The binder covered a surface of Streptomyces arsenate reductase built largely from loops and neighboring stretches of helix. At one side lay a run of small residues near the N-terminus, in the middle a cluster of arginines, and beyond it a patch of mixed charge.

Target sequence: MEIWINPACSKCRSALSLLDAEGADYTVRRYLEDVPSEDDIRAVLERLGLEPWDITRTQEADAKELGLKDWARDAGARDRWIAALSAHPKLIQRPIITAEDGTAVVARSEDAVRDALGRH

The starting design was a helical minibinder of 92 residues: RLERIAERVIAMMAVYVDEYLADDIEAAAGGPDQRRALRELSDAVNESVEDNLAEVIREEGGVTWAEIDALNRVIKAAANRRLRRLFREALQ

Here is the predicted structure of the unmutated complex.
Amino acid sequence: MEIWINPACSKCRSALSLLDAEGADYTVRRYLEDVPSEDDIRAVLERLGLEPWDITRTQEADAKELGLKDWARDAGARDRWIAALSAHPKLIQRPIITAEDGTAVVARSEDAVRDALGRH
Amino acid sequence: RLERIAERVIAMMAVYVDEYLADDIEAAAGGPDQRRALRELSDAVNESVEDNLAEVIREEGGVTWAEIDALNRVIKAAANRRLRRLFREALQ
Repeated sequence: MEIWINPACSKCRSALSLLDAEGADYTVRRYLEDVPSEDDIRAVLERLGLEPWDITRTQEADAKELGLKDWARDAGARDRWIAALSAHPKLIQRPIITAEDGTAVVARSEDAVRDALGRH
Repeated sequence: RLERIAERVIAMMAVYVDEYLADDIEAAAGGPDQRRALRELSDAVNESVEDNLAEVIREEGGVTWAEIDALNRVIKAAANRRLRRLFREALQ
């Protein structure tokens, strides 16, 4: 189990506290320091079952500088969005947990963290 | 030392609110459902504080979890006070 963390993020802190309380074994990726490659992002998106714009924080300064609101959200634009997330990791919604079964969740609620813990 | 970190991130947030949220603040003030729009902007401010704080504490090192919580509280309060002031000015 891997979790992508911003140490100052309250949702990340809540997710870690719950994982620790449940005795889960996990690794931490500080994705603002250990920046995900485009391939890392593709793998996570596949495991999430989501498109890159679904995990993009469009209110961030970098998103406004890039004009992301005006970008197409279709298959032809997918690689461009992935490149933007890798180049500007602040855009990536957090935390993201990759579960042991190879799925992933954007773990911004207790229920989402518990789903990752393998309740399924 | 914590005061210096807070002052730095507050300054970064002033730039964000003033430069990157200006159009959104005007739209919120001139549009329908002002309370919801302001709440959504406050959420964006809070999220941006967390990212900027993470960057600064990485550079400084040695900041505890309790100190991060205190910094978040102080910085978010200051940044949201600025957001609400600009929103109020836009209503006029």

Nothing was tested at the bench, and all structures and effects on binding were computed.

In the starting model, binder helix 1 set Y16, Y20 and D24 against the target stretch from Q59 to E65. Helix 2 presented E47, E50 and D51 to the target's arginines, and helix 3 lay over target P7, A8 and R13. Each trial mutated the best design so far, called the reference, and was compared with it.

Trial 1 made S48->Q/E55->D/W65->F, and owing to these mutations the predicted complex strengthened. In helix 2, S48 had only grazed the target, whereas the longer glutamine hydrogen-bonded to target E60 and the backbone of target A61. D55 kept the salt bridge to target K90, and F65 in helix 3 still rested on target P7 and R13, although binder E47 lost its backbone hydrogen bonds. The glutamine's reach was a plausible cause, but was not isolated. This variant became the reference.

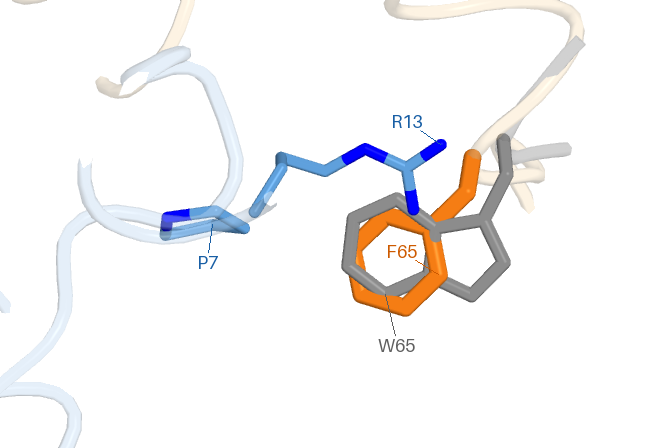
W65->F beside target P7 and R13, with the old side chain gray, the new one orange and target residues blue. Each close-up shows one of several predicted models, with close polar atoms joined by dashes; the description keeps to bonds found in a majority of the models.

Trial 2 introduced E50->V/N72->V. Judged against the reference, its modelled hold was far looser. E50 had lain against target A8 and C9, hydrogen-bonded to target S10 and paired with target R94, while N72 in helix 3 had bonded to the backbone of target A8. The variant could not be placed reliably, perhaps because a valine side chain offers neither charge nor hydrogen bonds.

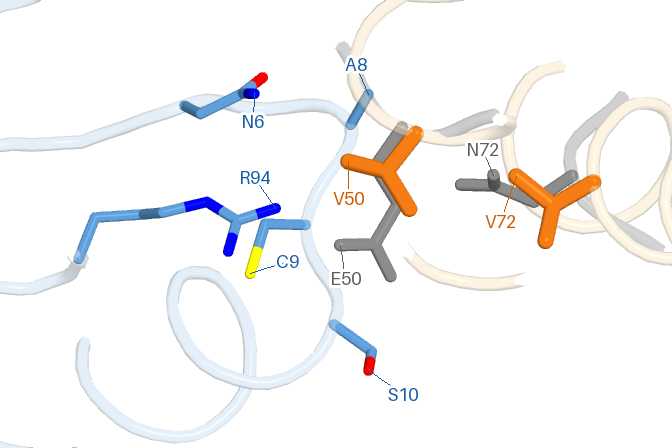
E50->V/N72->V with target N6, A8, C9, S10 and R94.

In trial 3, the effect of R58->M/F65->Y on predicted binding was positive. Methionine in helix 2 lay against target E33 as arginine had, and tyrosine covered target P7 and R13 as phenylalanine had. These unchanged partners did not explain the gain. Both mutations were carried forward.

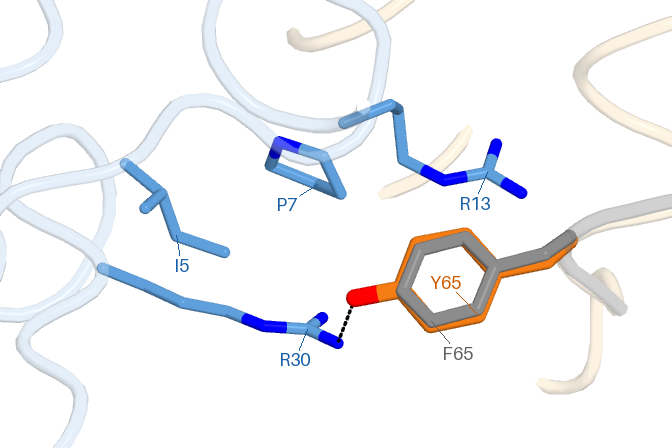
F65->Y with target I5, P7, R13 and R30.

Trial 4 evaluated Y16->M/D69->E, and the verdict was a large predicted loss. Y16 had hydrogen-bonded to the backbone of target Q59 and leaned on target A61, while D69 in helix 3 had paired with target R13. No dependable binding arrangement emerged. Methionine lacks the hydroxyl and glutamate moves the charge outward, so either could have contributed.

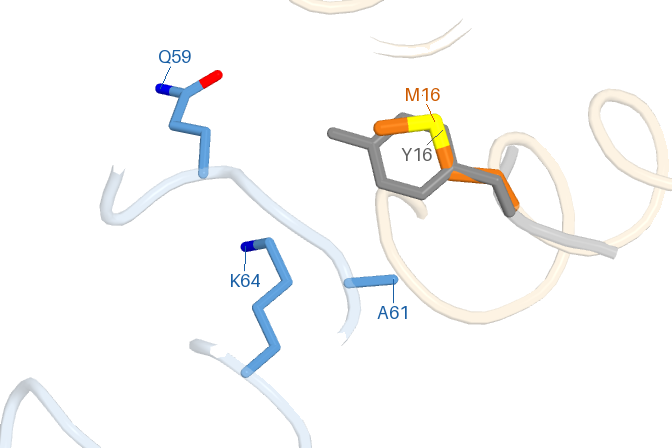
Y16->M with target Q59, A61 and K64.

Applied to the reference in trial 5, D24->E/E47->D/E50->N strongly disfavored binding in the model. D24 had formed a salt bridge with target K64, E47 with target R57, R94 and R108, and E50 with target R94. The variant's position was uncertain. Such mutations look conservative, but they alter either the reach or the charge of an acid, and salt bridges depend on both.

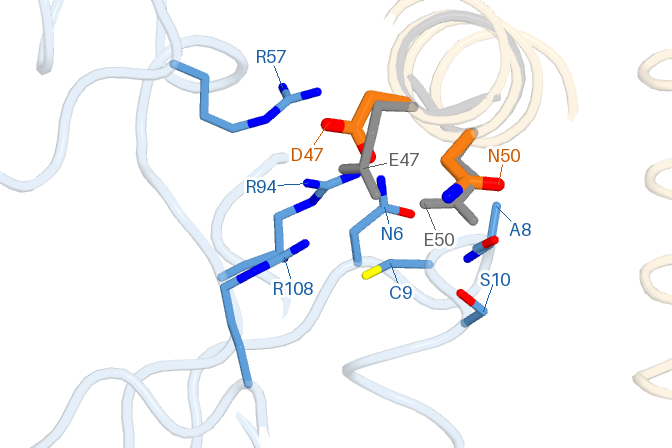
E47->D/E50->N overlaid on the reference pose, with target residues including S10, R57, R94 and R108.

Trial 6 made Y16->W/I68->V, owing to which the predicted complex weakened greatly and had no trustworthy geometry. Tryptophan put a larger ring in place of the phenol that had bonded to target Q59. Valine shortened a helix 3 side chain that had rested on target P7 and A8. A poorer fit at either site was possible.

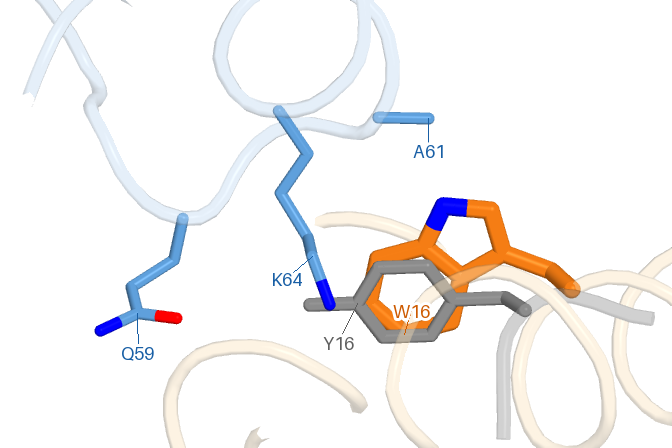
Y16->W with target Q59, A61 and K64.

Trial 7 introduced E47->K/A54->Q. Against the reference, its computed hold was much looser. Lysine put a positive charge where E47 had paired with target R57, R94 and R108, and glutamine added bulk where A54 had skimmed target N6, A8 and L32. Repulsion was a likely cause, though there was no reliable structure in which to check it.

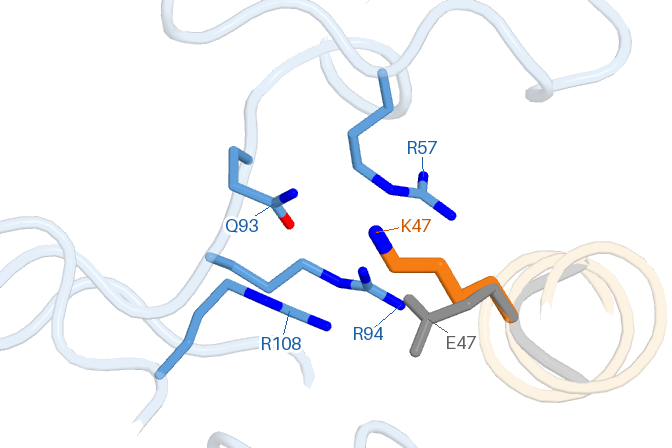
E47->K overlaid on the reference pose, with target R57, Q93, R94 and R108.

In trial 8, the effect of Y16->F/A44->T/D55->P on predicted binding was negative. F16 still touched target A61 but, without a hydroxyl, lost the bond to target Q59. T44 in helix 2 sat against that glutamine as alanine had. P55 gave up the salt bridge to target K90, and proline may also have strained the helix.

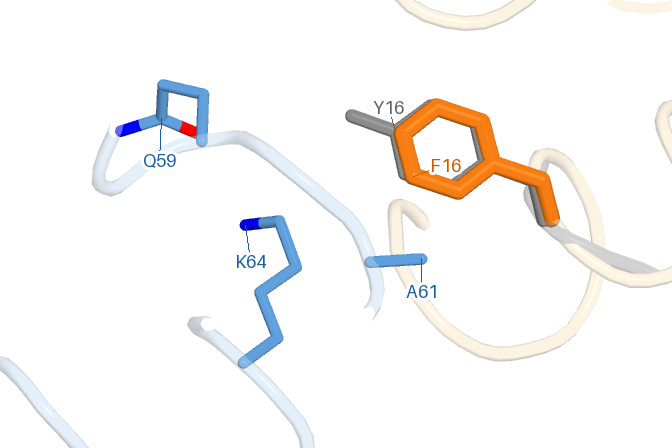
Y16->F with target Q59, A61 and K64.

Trial 9 evaluated E47->D/N72->F, with a large predicted loss as the verdict. D47 made a backbone hydrogen bond with target R57 but none of the glutamate's salt bridges, suggesting that it fell short of the arginines. F72 lost the bond to the backbone of target A8 and found no lasting contact in exchange.

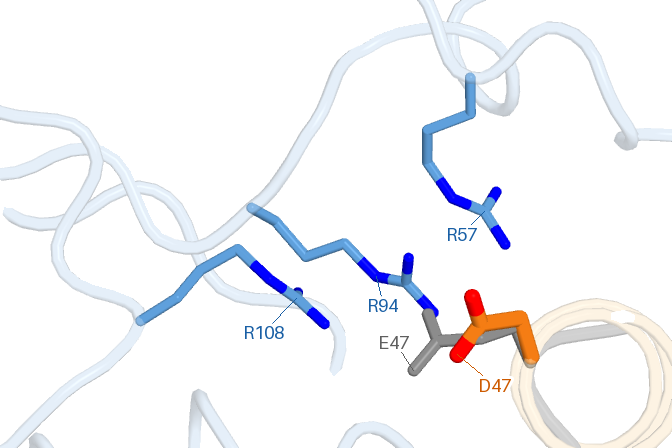
E47->D with target R57, R94 and R108.

Applied in trial 10, E50->W/D51->Y/L53->V heavily disfavored modelled binding. Bulky aromatics replaced E50, which had engaged target S10 and R94, and D51, which had paired with target R57 and R94. Valine shortened the leucine lying on target A8. With no credible placement for the variant, lost charge could not be separated from crowding or poorer packing.

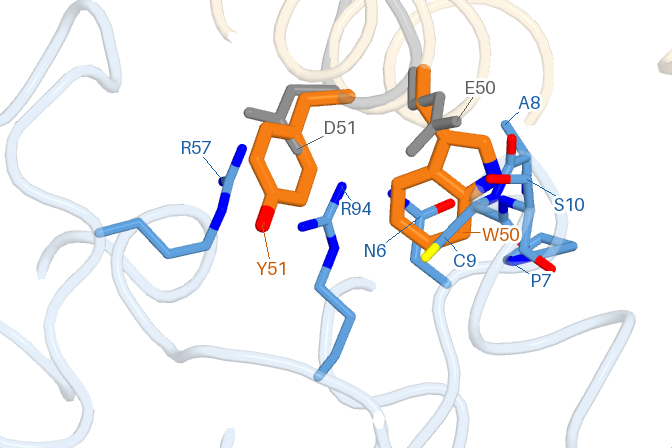
E50->W/D51->Y overlaid on the reference pose, with target N6 through S10, R57 and R94.

Trial 11 made A44->K/L53->F, and the predicted complex weakened sharply as a result. A44 had fitted against target Q59 and L53 against target A8. Both replacements were larger and may have lacked room, but the binder's position was too uncertain to show a clash.

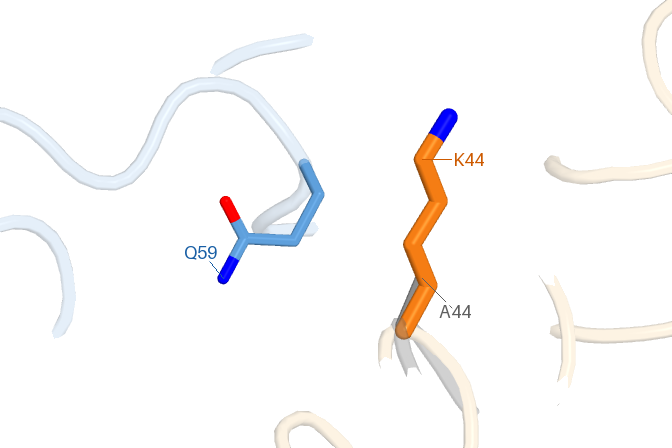
A44->K with target Q59.

Trial 12 introduced M58->A/Y65->D. Compared with the reference, its expected hold was looser. A58 still touched target E33. D65 gained a salt bridge to target R13 but lost the ring's contact with target P7. Aromatic rings stack well on proline, and the new ion pair apparently could not make up for shrinking both side chains.

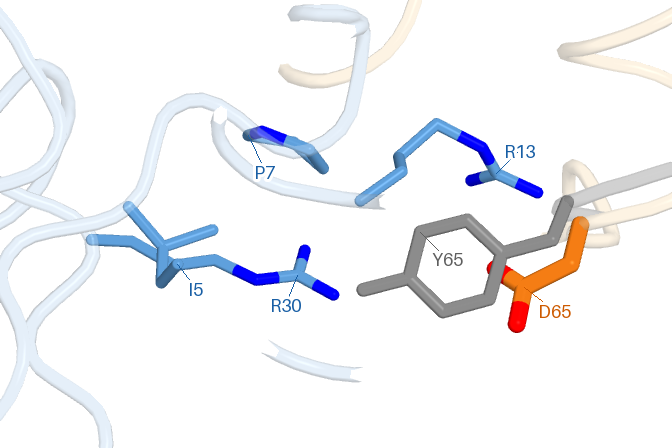
Y65->D with target I5, P7, R13 and R30.

In trial 13, the effect of V17->I/Q48->K/Y65->W on computed binding was strongly negative. Position 17 in helix 1 had no stable target contact before or after. K48 traded the glutamine's hydrogen bonds for a salt bridge to target E60, but brought its charge near target K90. W65 extended the ring's contacts to target L16. Elsewhere, binder Y16 lost target Q59 and A61, and binder A44 also left Q59, suggesting that this side of the interface had shifted.

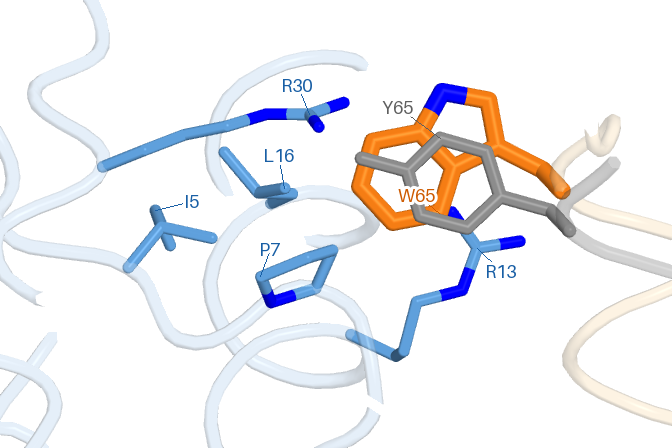
Y65->W with target P7, R13 and L16 among the residues drawn.

Trial 14 evaluated Q48->K/M58->L/Y65->W, and the verdict was a large predicted loss. The old residues had met target E60 and A61, target E33, and target P7 and R13, respectively, while the new contacts could not be established. Since the starting design had accommodated W65, suspicion fell on the lysine shared with trial 13, though it was not tested alone.

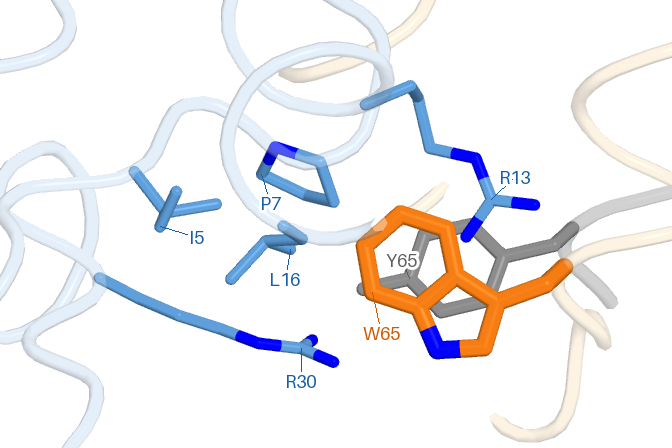
Y65->W with target I5, P7, R13, L16 and R30.

Applied in trial 15, Y16->R/L21->R strongly disfavored predicted binding. R16 lost the tyrosine's grip on target Q59 and A61, and R21 brought a like charge near target K64, which leucine had only brushed. Binder Y20 lost its contacts with target K64 and E65, and binder A44 parted from target Q59. Although binder I57 newly touched target P7, helix 1 appeared to have loosened.

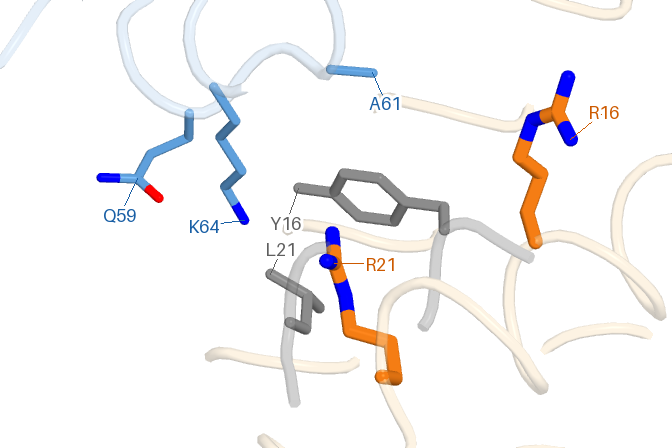
Y16->R/L21->R with target Q59, A61 and K64.

Trial 16 made L21->I/D51->I, and the predicted complex stayed about as stable as before. I21 remained marginal to target K64. I51 gave up salt bridges to target R57 and R94, but lay against target R57 and K90 and removed a negative charge from beside target E60. These effects may have cancelled, a reminder that a salt bridge in a model need not be essential. The reference was unchanged.

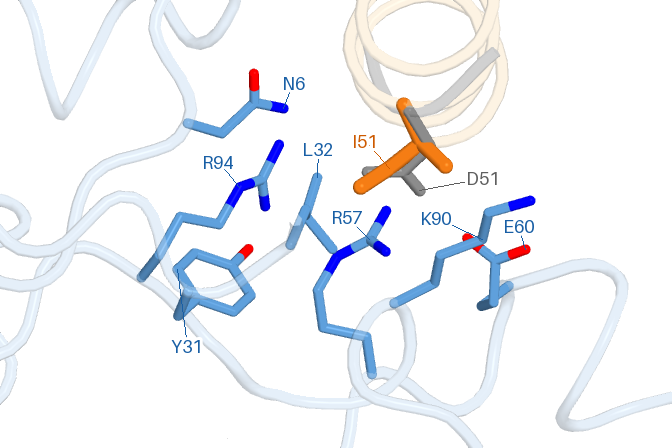
D51->I with target residues including R57, E60, K90 and R94.

Trial 17 introduced N52->Y/D55->E. Judged against the reference, its modelled hold was firmer. N52 had scarcely reached target K90, and Y52 only grazed target A61 and K90. E55, the starting residue restored, kept the aspartate's packing and salt bridge with that lysine. Binder Q48 gained packing against target E60, but the contacts otherwise offered little explanation. This variant became the reference.

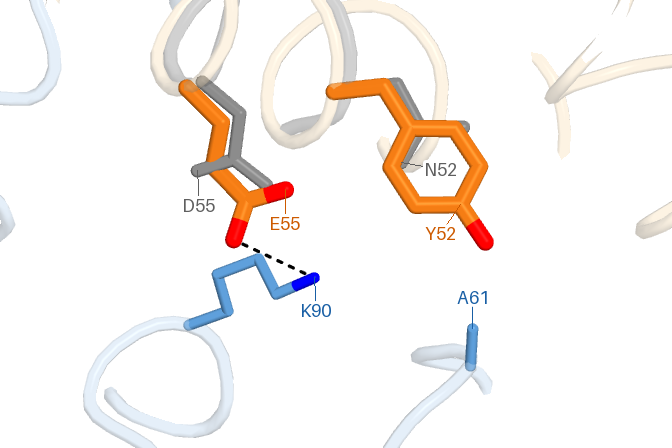
N52->Y/D55->E with target A61 and K90.

In trial 18, the effect of M58->L/A78->E on predicted binding was roughly neutral. Leucine took over the methionine's contact with target E33, and position 78 in helix 3 made no persistent contact in either form. Neither mutation was kept.

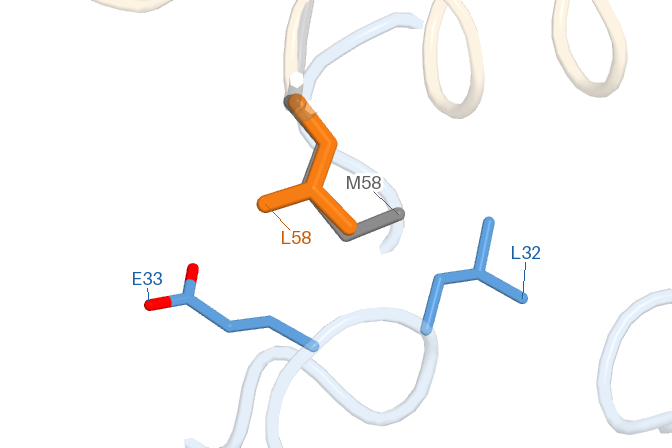
M58->L with target L32 and E33.

Trial 19 evaluated E47->D/M58->A, and the verdict was a predicted loss. A58 still touched target E33, but D47 lost the salt bridges to target R57, R94 and R108 and hardly reached the cluster. As in trial 9, the shorter acid was a likely cause, although M58->A had also appeared in a losing variant.

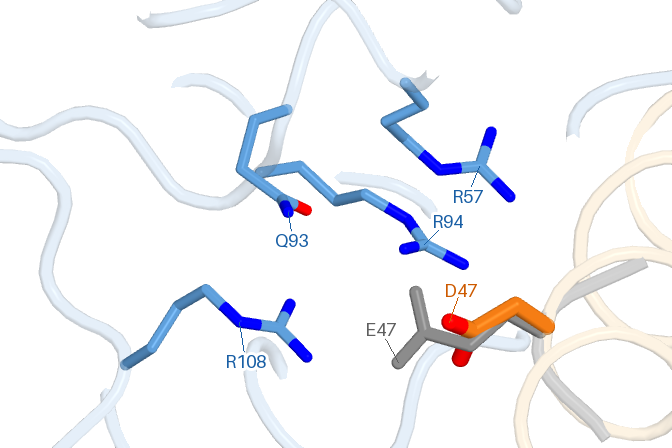
E47->D with target R57, Q93, R94 and R108.

The best design overall was that of trial 17, predicted to bind far better than the start. It differed from the start by S48->Q/N52->Y/R58->M/W65->Y.

Final sequence: RLERIAERVIAMMAVYVDEYLADDIEAAAGGPDQRRALRELSDAVNEQVEDYLAEVIMEEGGVTYAEIDALNRVIKAAANRRLRRLFREALQ

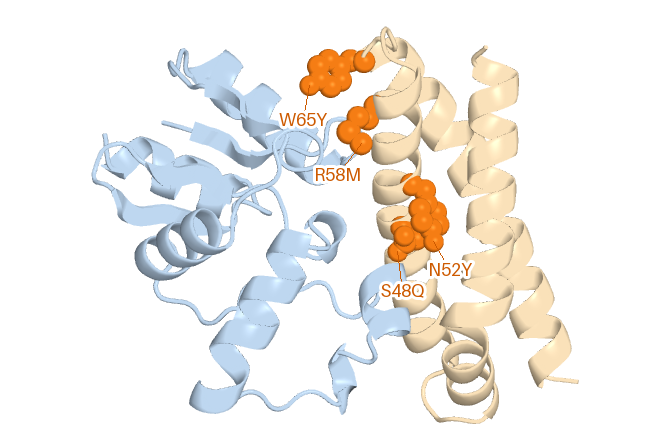
The final complex, with the target pale blue, the binder pale orange and side chains that differ from the start as orange spheres.

Because mutations came in groups, the preferences of single positions remained inferences. At the center, the predictions favored glutamate at binder position 47, long enough to reach target R57, R94 and R108, and at 50, where it joined target S10 to R94. The rest of helix 2 did best with a neutral glutamine at 48 for target E60 and A61, an acid at 55 for target K90, a small alanine at 44 and leucine at 53. Binder position 51 tolerated isoleucine, and 58 took methionine or leucine.

On the flanks, the predictions favored tyrosine at binder position 16, bonded to the backbone of target Q59, and an aromatic ring at 65 over target P7 and R13. The best design also retained Y20 and D24 beside target K64, I68 and N72 on target A8, and D69 paired with target R13. The models disfavored variants that shortened or reversed the charge of binder E47, replaced Y16, E50 or N72, put proline in helix 2, or added positive charge at binder positions 21, 44 or 48, facing a surface already rich in arginine and lysine.